# Nanobody variants against a Sphingomonadales histidine phosphatase family protein

Target sequence: MTGFTLHLLRHGAPALTGRMLGRTDCAETAEGVAACLDQTEELDFARLVSSPLRRAAAAADAIARRGGMTVTLDPRWREIDFGDWDGLSSADVDGDALGRFWNDPDMHAPPGGERWSTLTTRIAAAIDDIHEDTLVVTHGGAMRATLAVLFGFGQAQLWAFDLPYASVLSLRIWPGTLRQAQIIGLWP

Starting nanobody (VHH) sequence: DVQLVESGGGLVQPGGSLRLSCAASGRTSSIIAMGWFRQAPGKEREFIGAILLDDDSTYYAVSEKGRFTISRDNSKNTLYLQMNSLRPEDTAVYYCAAEKGVSPVNTATFYTYWGQGTLVTVSS

Folding the sequences together gives this model.
């Protein structure tokens, strides 16, 4: 049974840091894109997929140009929709509401935003469409949702993973009747 | 069950502007994504940009950054493509496309519904 590798790259530092960026299309930084280029230089992959949000897509475009590849823009890889919290700093949001979200984002979704189960459902569908070595340029929430989908991790386990800007999380996946996966690397 | 009709194509001079329209009719309430593509003679169909109808977010091909703008009029089920600073290389048939599922927005094969296209010629 032949497996394939799924590399997940968190976009680099965006123009606005310290903000909850969901659907707000915050610009990339040159430094963030350069970090993504550096972190992916030695990776092998046959396909390049990206969230269409520009903080991710700009890095994906730079990586694609380096490798002579095309980018598939897949909105299923977008960050969680922060709803009314989008673009706000944590100081601008009620601390108790924010704490409830971090501990149980399905029960306590951001007002007007996306439930955790909605995110994991769209990420599961996106993973099901991957059949070969692939690099996905995406966001911290989508990367944690991938771990939840593949391994059944809850929030306590998901927060054990530090996923800074431009970090790479590498997974080996074996397709079949019962899909198997392994975390094979985390490169902050 | 969704019909798309593009309009607004024609002859325009280099540096000029043109606004294309795509009128959607039929069972449009189930559409989740709409996009613009173009095809120049002898070339593959090229992604221009797309809009997701859940939040009106727009996405553009990197090559079209800053020149083209997608918008829509919800009351008229109409998608627009505003094209500015046109160049002879923009000469192509422009297509409107729509899809009911969330899928890759820049890949033509994921769009089920297509208009017949409108020709844009950029020439002196």
């Amino acid at each position: 049974m032949t497996g394939f590798t799924l590399h997940l790259l968190r976009h680099g530092a965006p123009a606005l840091t310290g903000r909850m960026l969901g659907r707000t299309d915050c610009a990339e930084t040159a430094e963030g894109v350069a970090a993504c280029l550096d972190q992916t230089e030695e990776l092998d992959f046959a396909r390049l997929v990206s969230s269409p949000l520009r903080r991710a897509a700009a890095a994906a475009d730079a990586i694609a140009r380096r490798g002579g590849m095309t980018v598939t823009l897949d909105p299923r890889w977008r960050e969680i929709d922060f709803g009314d919290w989008d673009g706000l700093s944590s100081a601008d949001v009620d601390g108790d509401a924010l704490g409830r979200f971090w501990n149980d984002p399905d029960m306590h979704a951001p007002p007007g935003g996306e439930r955790w189960s909605t995110l994991t459902t769209r990420i599961a569908a996106a993973i099901d469409d991957i059949h070969e070595d692939t690099l996905v340029v995406t966001h911290g929430g989508a990367m944690r949702a991938t771990l939840a989908v593949l391994f059944g991790f809850g929030q306590a386990q998901l927060w054990a993973f530090d996923l800074p800007y431009a970090s790479v999380l590498s997974l080996r996946i074996w397709p079949g009747t019962l899909r198997q996966a392994q975390i094979i690397g985390l490169w902050p | 069950d969704v019909q798309l009709v593009e309009s607004g194509g024609g002859l325009v001079q280099p540096g000029g502007s043109l606004r294309l329209s795509c009128a959607a009719s039929g069972r449009t309430s189930s559409i989740i994504a709409m996009g613009w593509f173009r095809q120049a003679p002898g070339k593959e169909r090229e992604f221009i940009g797309a809009i997701l109808l859940d939040d009106d977010s727009t996405y553009y091909a990197v090559s079209e950054k800053g020149r083209f703008t997608i918008s829509r009029d919800n009351s008229k089920n109409t998608l627009y493509l505003q094209m500015n600073s046109l160049r002879p290389e923009d000469t192509a048939v422009y297509y409107c496309a729509a899809e009911k599922g969330v899928s890759p927005v820049n890949t033509a094969t994921f769009y089920t519904y297509w208009g017949q296209g409108t020709l844009v010629t950029v020439s002196s």

The site centred on target residues Val71 to Arg78, with Arg23, Pro52, Leu53, Ala57 and Asp61 alongside. The nanobody approached mainly through its CDR2 and CDR3 loops. Numbering is sequential along each chain and follows no antibody scheme.

All structures and outcomes were computed, with each mutant judged by a predicted interface score rather than by experiment.

## Ser103Gly

With Ser103Gly in CDR3, predicted affinity rose sharply, and this mutant became the running best. Serine had only grazed target Asp74 and Pro75. Glycine also brushed Leu73 and Arg76, although binder Pro104 lost its packing on target Thr72. Having no side chain, glycine may have let the loop sit closer or bend more easily.

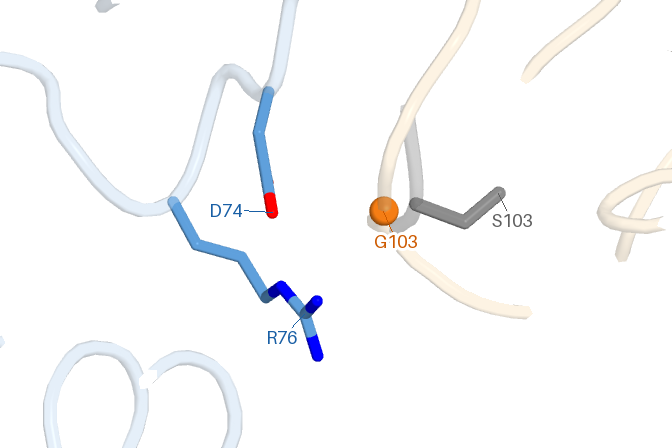
Ser103Gly is shown with the old residue in gray, the new in orange, and target Asp74 and Arg76 in blue. In every panel, a dashed line is a polar contact in that particular model; the text follows the consensus of the predictions, so the two can differ.

## Tyr59Phe/Gly103Tyr/Asn106Asp

Tyr59Phe/Gly103Tyr/Asn106Asp was far inferior to the running best by the score, and could not be placed reliably. Phenylalanine lacked the hydroxyl of CDR2 Tyr59, a hydrogen-bond partner of target Arg78. In CDR3, tyrosine added bulk, and aspartate could not donate Asn106's hydrogen bonds to the target backbone at Val71 and Leu73. Any of these could have hurt.

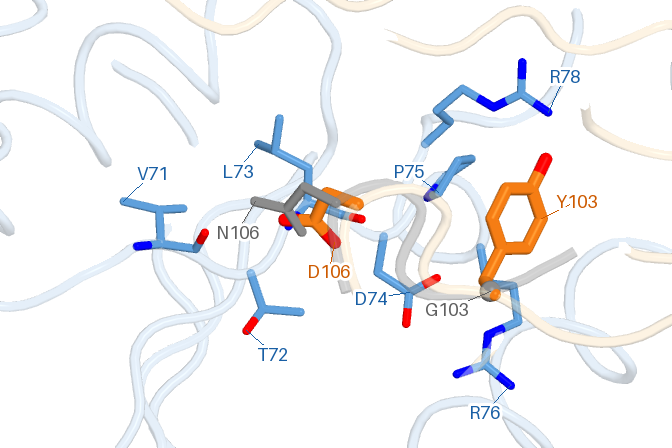
Asn106Asp and Gly103Tyr are laid onto the earlier pose, beside target Val71 to Arg76.

## Ile32Tyr

Predicted affinity fell with Ile32Tyr in CDR1. Isoleucine had made no lasting contact, whereas tyrosine lightly touched target Pro75 and Arg78. Binder Val62 and Pro104 gained packing on target Asp61 and Thr72 respectively, while binder Val102 lost it on Pro75. These mixed shifts did not explain the fall.

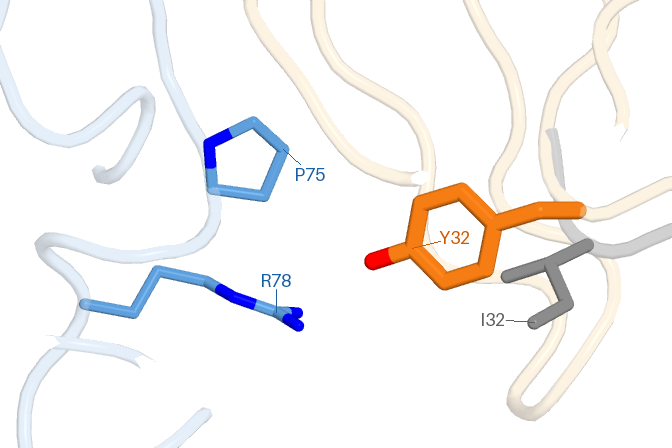
Ile32Tyr is shown near target Pro75 and Arg78.

## Gly103Asp

Gly103Asp alone made predicted affinity fall steeply. Glycine had skimmed target Leu73 to Arg76, but the mutant had no dependable pose. An acidic side chain here may have been both crowded and repelled by target Asp74.

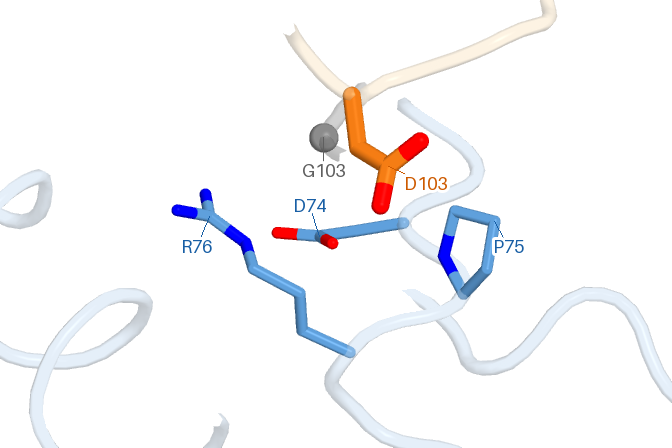
Gly103Asp is shown with target Asp74, Pro75 and Arg76.

## Leu52Arg/Gly103Glu/Pro104Glu

By the score, Leu52Arg/Gly103Glu/Pro104Glu was far inferior, and its placement was uncertain. CDR2 Leu52 had rested on target Pro75, a nonpolar contact that arginine might suit poorly. The glutamates replaced CDR3 residues that had grazed target Asp74, so repulsion was also plausible.

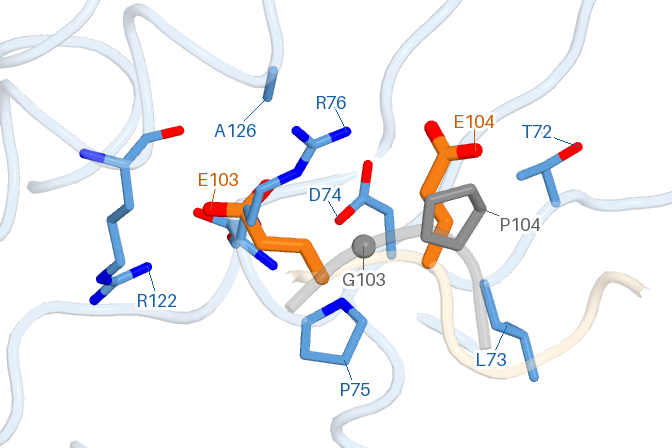
Gly103Glu and Pro104Glu are laid onto the earlier pose, near target Thr72 to Trp77.

## Ile32Tyr/Val105Ile/Thr112Asp

Ile32Tyr/Val105Ile/Thr112Asp was superior by the score, and all three mutations joined Gly103 in the running best. Like valine, CDR3 Ile105 made a backbone-to-backbone hydrogen bond with target Leu73 and lay against Leu73 and Pro75. Binder Tyr32 brushed Pro75, while CDR3 position 112 still made no lasting contact.

Elsewhere, binder Tyr59 gained packing on target Leu53 and Arg78, and binder Val62 on target Ala57, while binder Val102 lost it on Pro75. Isoleucine's extra carbon may have improved the fit, but no mutation could be credited separately, and Ile32Tyr alone had been unfavorable.

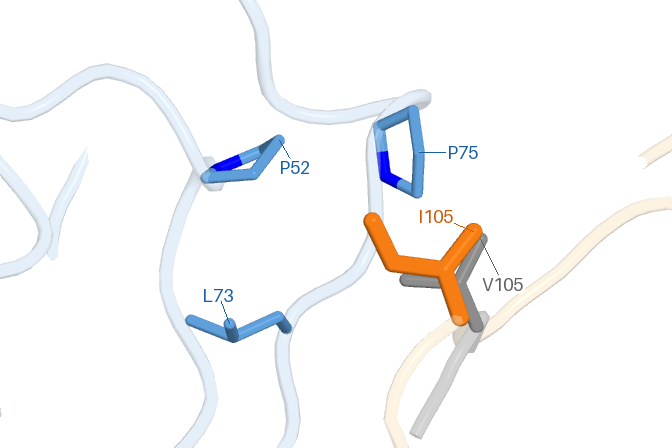
Val105Ile is shown with target Pro52, Leu73 and Pro75.

## Leu52Trp/Tyr59Arg/Gly103Asp

Against the new running best, predicted affinity fell heavily with Leu52Trp/Tyr59Arg/Gly103Asp. No trustworthy complex emerged. Tryptophan enlarged the residue facing target Pro75, and arginine put positive charge where tyrosine had met target Arg78. Gly103Asp, already damaging alone, may have sufficed.

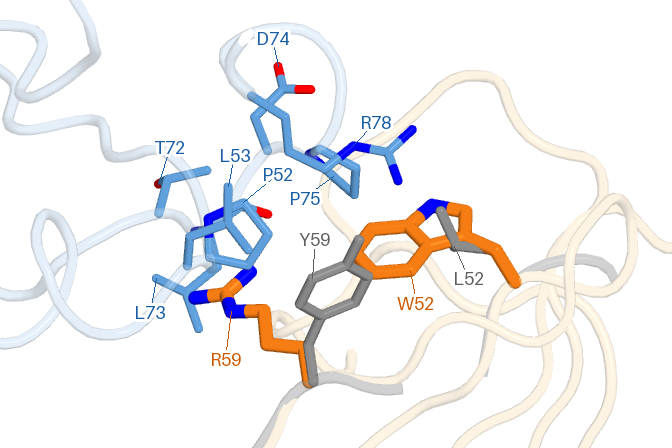
Tyr59Arg and Leu52Trp are laid onto the earlier pose, near target Pro52, Leu53, Pro75 and Arg78.

## Tyr32Phe/Asp55Glu/Tyr59Leu

Tyr32Phe/Asp55Glu/Tyr59Leu proved far inferior by the score. Binder Phe32 settled against target Pro75, but CDR2 lost contacts. Its Asp55 had formed salt bridges with target Arg23 and Arg78, whereas the longer glutamate kept only Arg23 and approached the like charge of target Asp81. Binder Leu59 held target Pro52 but lost Leu53 and Arg78. A poorer hold on Arg78 probably contributed.

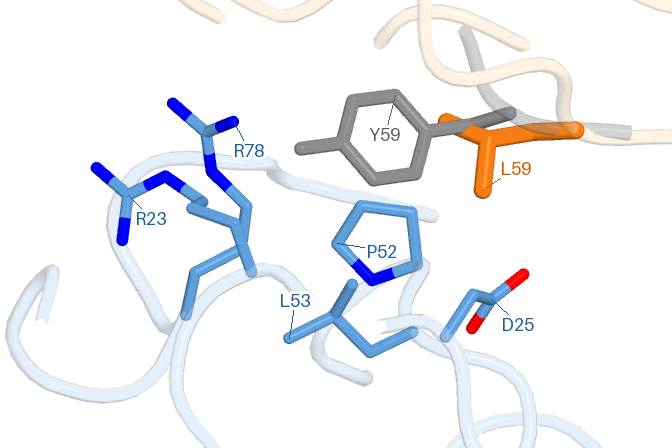
Tyr59Leu is shown with target Arg23, Pro52, Leu53 and Arg78.

## Tyr59Trp/Pro104Asp/Ile105Trp

Predicted affinity fell sharply for Tyr59Trp/Pro104Asp/Ile105Trp, which had no reliable pose. The tryptophans may have been too large for the surfaces around target Pro52 and Leu73. Aspartate replaced a rigid proline that had rested on target Thr72 and Asp74, potentially loosening CDR3 and bringing like charges together.

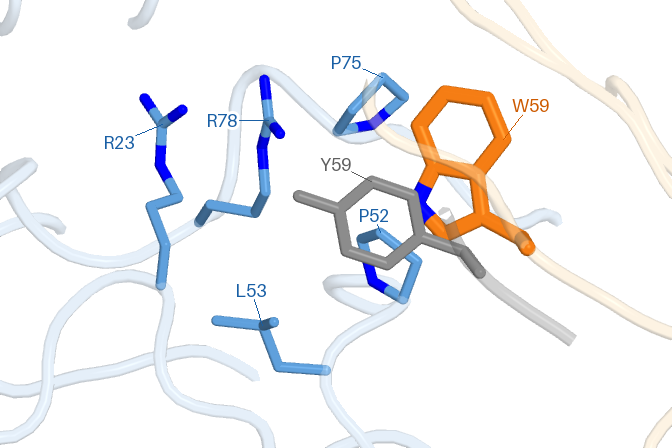
Tyr59Trp is shown near target Pro52, Leu53, Pro75 and Arg78.

## Tyr32Phe/Gly103Pro/Ile105Leu

The mutant Tyr32Phe/Gly103Pro/Ile105Leu was far inferior by the score. Binder Phe32 packed against target Pro75, and binder Pro103 against Asp74 to Arg76. Leucine kept the backbone bond to target Leu73 but traded packing there for target Pro52. Binder Pro104 and Asn106 lost packing on target Asp74 and Thr72 respectively, suggesting that the new contacts came with a shifted loop.

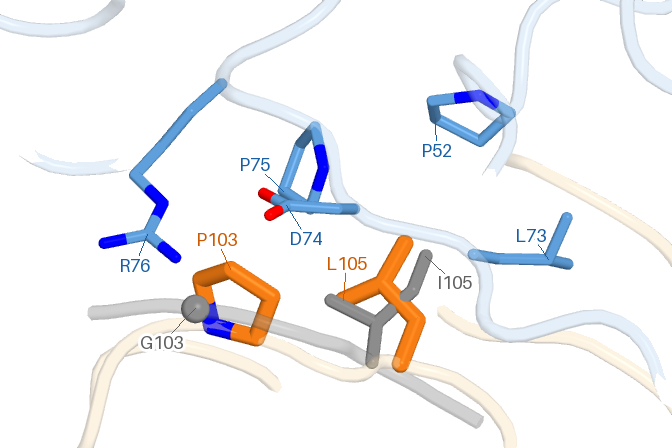
Ile105Leu and Gly103Pro are shown with target Pro52 and Leu73 to Arg76.

## Leu52Tyr/Gly103Arg/Thr107Arg

With Leu52Tyr/Gly103Arg/Thr107Arg, predicted affinity fell a long way, and the binding geometry was unresolved. All three residues grew, at positions that had faced target Pro75, Asp74 to Arg76, and Thr72 respectively. Crowding was possible, as was repulsion between binder Arg103 and target Arg76.

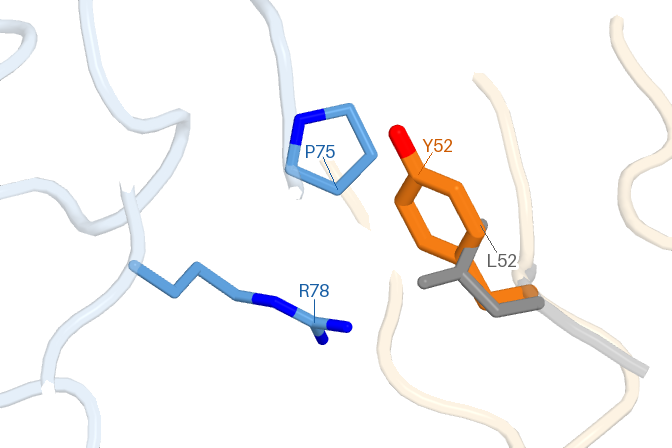
Leu52Tyr is shown beside target Pro75 and Arg78.

## Val102Leu/Gly103Leu/Asn106Gly

Val102Leu/Gly103Leu/Asn106Gly, all in CDR3, was far inferior by the score. Leu102 added target Pro75 to valine's contact with Arg76, and Leu103 made only glancing contacts. Gly106 gave up asparagine's hydrogen bonds to the target backbone at Val71 and Leu73, and its packing on Thr72 and Leu73. That loss was a likely contributor, though it was not isolated.

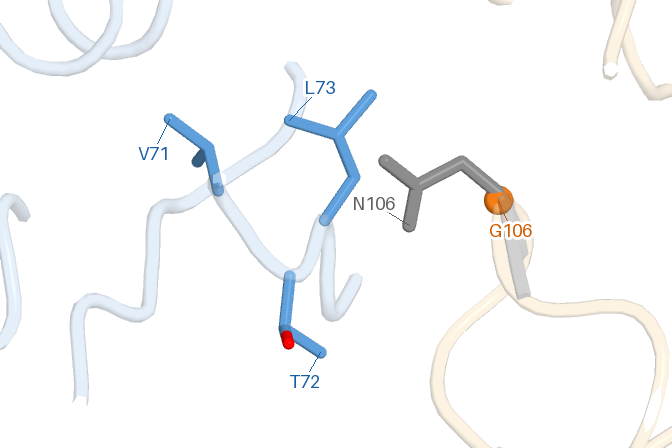
Asn106Gly is shown with target Val71, Thr72 and Leu73.

## Leu52Asn/Tyr59Met/Val102Pro

A large fall in predicted affinity followed Leu52Asn/Tyr59Met/Val102Pro. Without a credible pose, the causes remained tentative. Asparagine offered less nonpolar surface to target Pro75, methionine lacked tyrosine's ring and hydroxyl for target Arg78, and proline could have distorted CDR3 beside target Arg76.

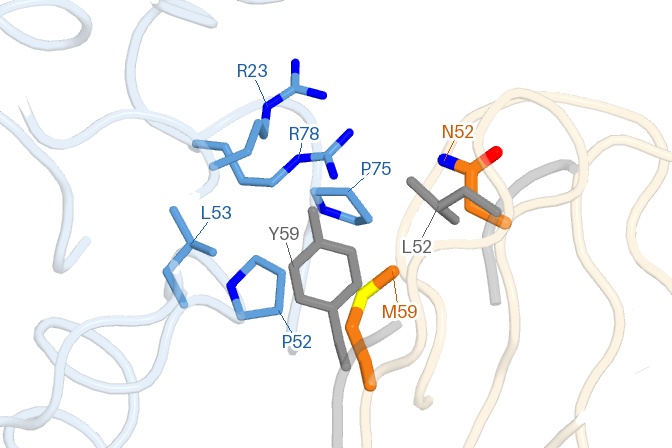
Tyr59Met and Leu52Asn are shown with target Pro52, Leu53, Pro75 and Arg78.

## Ile105Met

On its own, Ile105Met was far inferior by the score. Methionine kept the backbone bond and the packing on target Leu73 and Pro75, and also reached target Pro52, while binder Pro104 lost packing on target Asp74. The contacts hardly explained so large an effect. Valine and isoleucine branch at the beta carbon and may have steadied an extended backbone better.

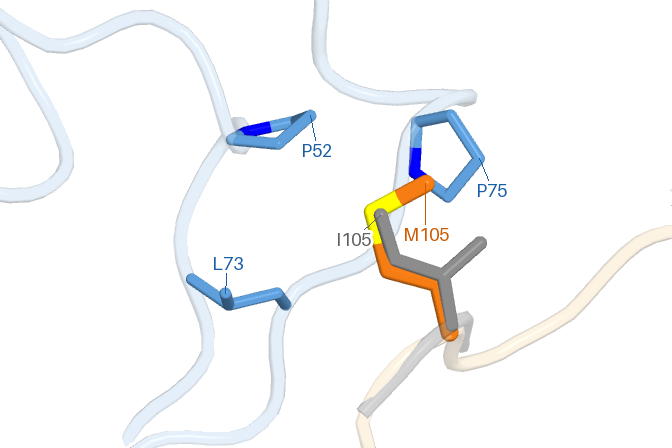
Ile105Met is shown against target Pro52, Leu73 and Pro75.

## Thr109Lys

Thr109Lys left predicted affinity essentially unchanged and was not carried forward. Neither residue at this CDR3 position made lasting contact with the target, which probably explained why the added charge was tolerated.

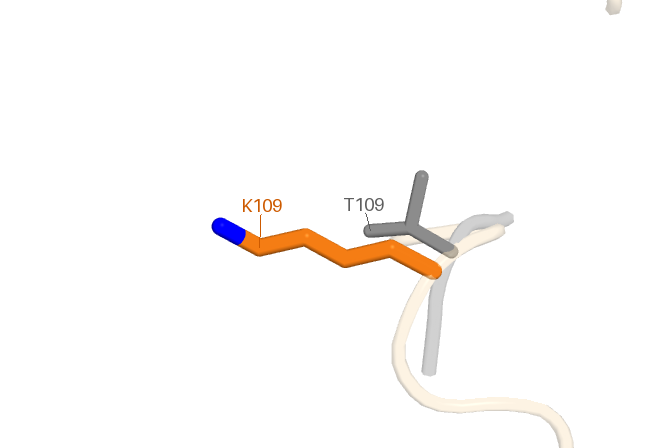
Thr109Lys is shown with no target residue close enough to draw.

## Asp55Tyr

Predicted affinity fell steeply with Asp55Tyr. Tyrosine lay against target Arg23 and Asp81 and hydrogen-bonded to Asp81, but the salt bridges to Arg23 and Arg78 vanished. Binder Tyr59 and Val62 also lost packing on target Arg78 and Ala57 respectively. Neutral contacts apparently could not replace a carboxylate shared between the arginines.

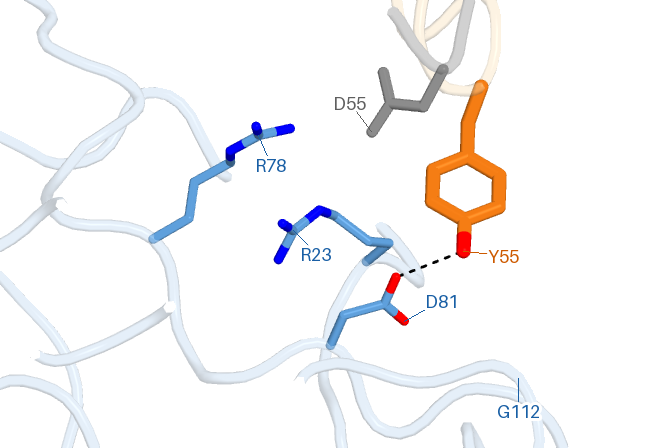
Asp55Tyr is shown with target Arg23, Arg78 and Asp81.

## Ser57Asp/Gly103Asn/Thr107Tyr

Ser57Asp/Gly103Asn/Thr107Tyr was inferior by the score. CDR2 Ser57 had hydrogen-bonded to target Arg78, whereas aspartate, despite its complementary charge, only grazed Arg23 and Arg78. Binder Asn103 brushed target Pro75 alone, and binder Tyr107 gained packing and a hydrogen bond with target Thr72. Binder Pro104 and Asn106 lost packing on target Asp74 and Thr72 respectively, so the losses may have outweighed that gain.

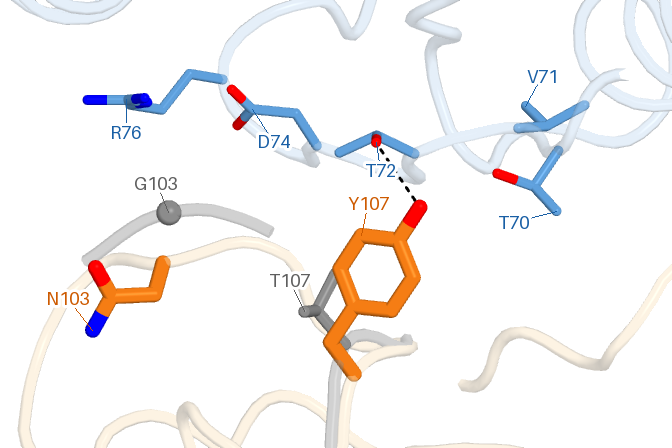
Thr107Tyr and Gly103Asn are shown with target Thr72, Asp74 and Arg76.

## The best design and what the target wants

The best design overall carried Ile32Tyr/Ser103Gly/Val105Ile/Thr112Asp. It was far superior to the start by the score, and its interface was predicted with confidence.

Final sequence: DVQLVESGGGLVQPGGSLRLSCAASGRTSSIYAMGWFRQAPGKEREFIGAILLDDDSTYYAVSEKGRFTISRDNSKNTLYLQMNSLRPEDTAVYYCAAEKGVGPINTATFYDYWGQGTLVTVSS

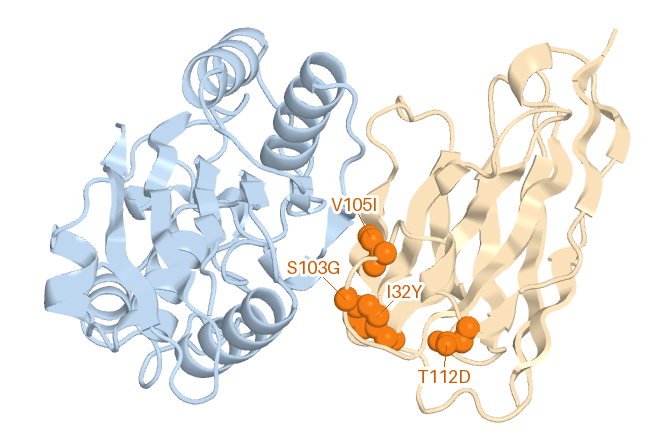
The final complex is shown with the target in pale blue, the binder in pale orange, and side chains that differ from the start as orange spheres.

In CDR3, the predictions favored a loop fitted closely along target Val71 to Arg76. Binder Ile105 paired its backbone with target Leu73 and supplied a beta-branched nonpolar side chain, while the amide of binder Asn106 bonded to the target backbone. Binder Val102 and Pro104 added compact packing on either side of position 103, where glycine was preferred.

In CDR2, they favored a short acid at 55 for target Arg23 and Arg78, and tyrosine at 59 to cover target Pro52 and Leu53 and bond to Arg78. Binder Ser57 also bonded to Arg78, binder Leu52 covered target Pro75, and framework Val62 met target Ala57 and Asp61.

Among these positions, the evidence was firmest at 55, 103 and 105, where single mutants were compared. The predictions argued against removing the charge at 55, adding a side chain at 103, or giving up beta branching at 105, even when the replacement touched more of the target.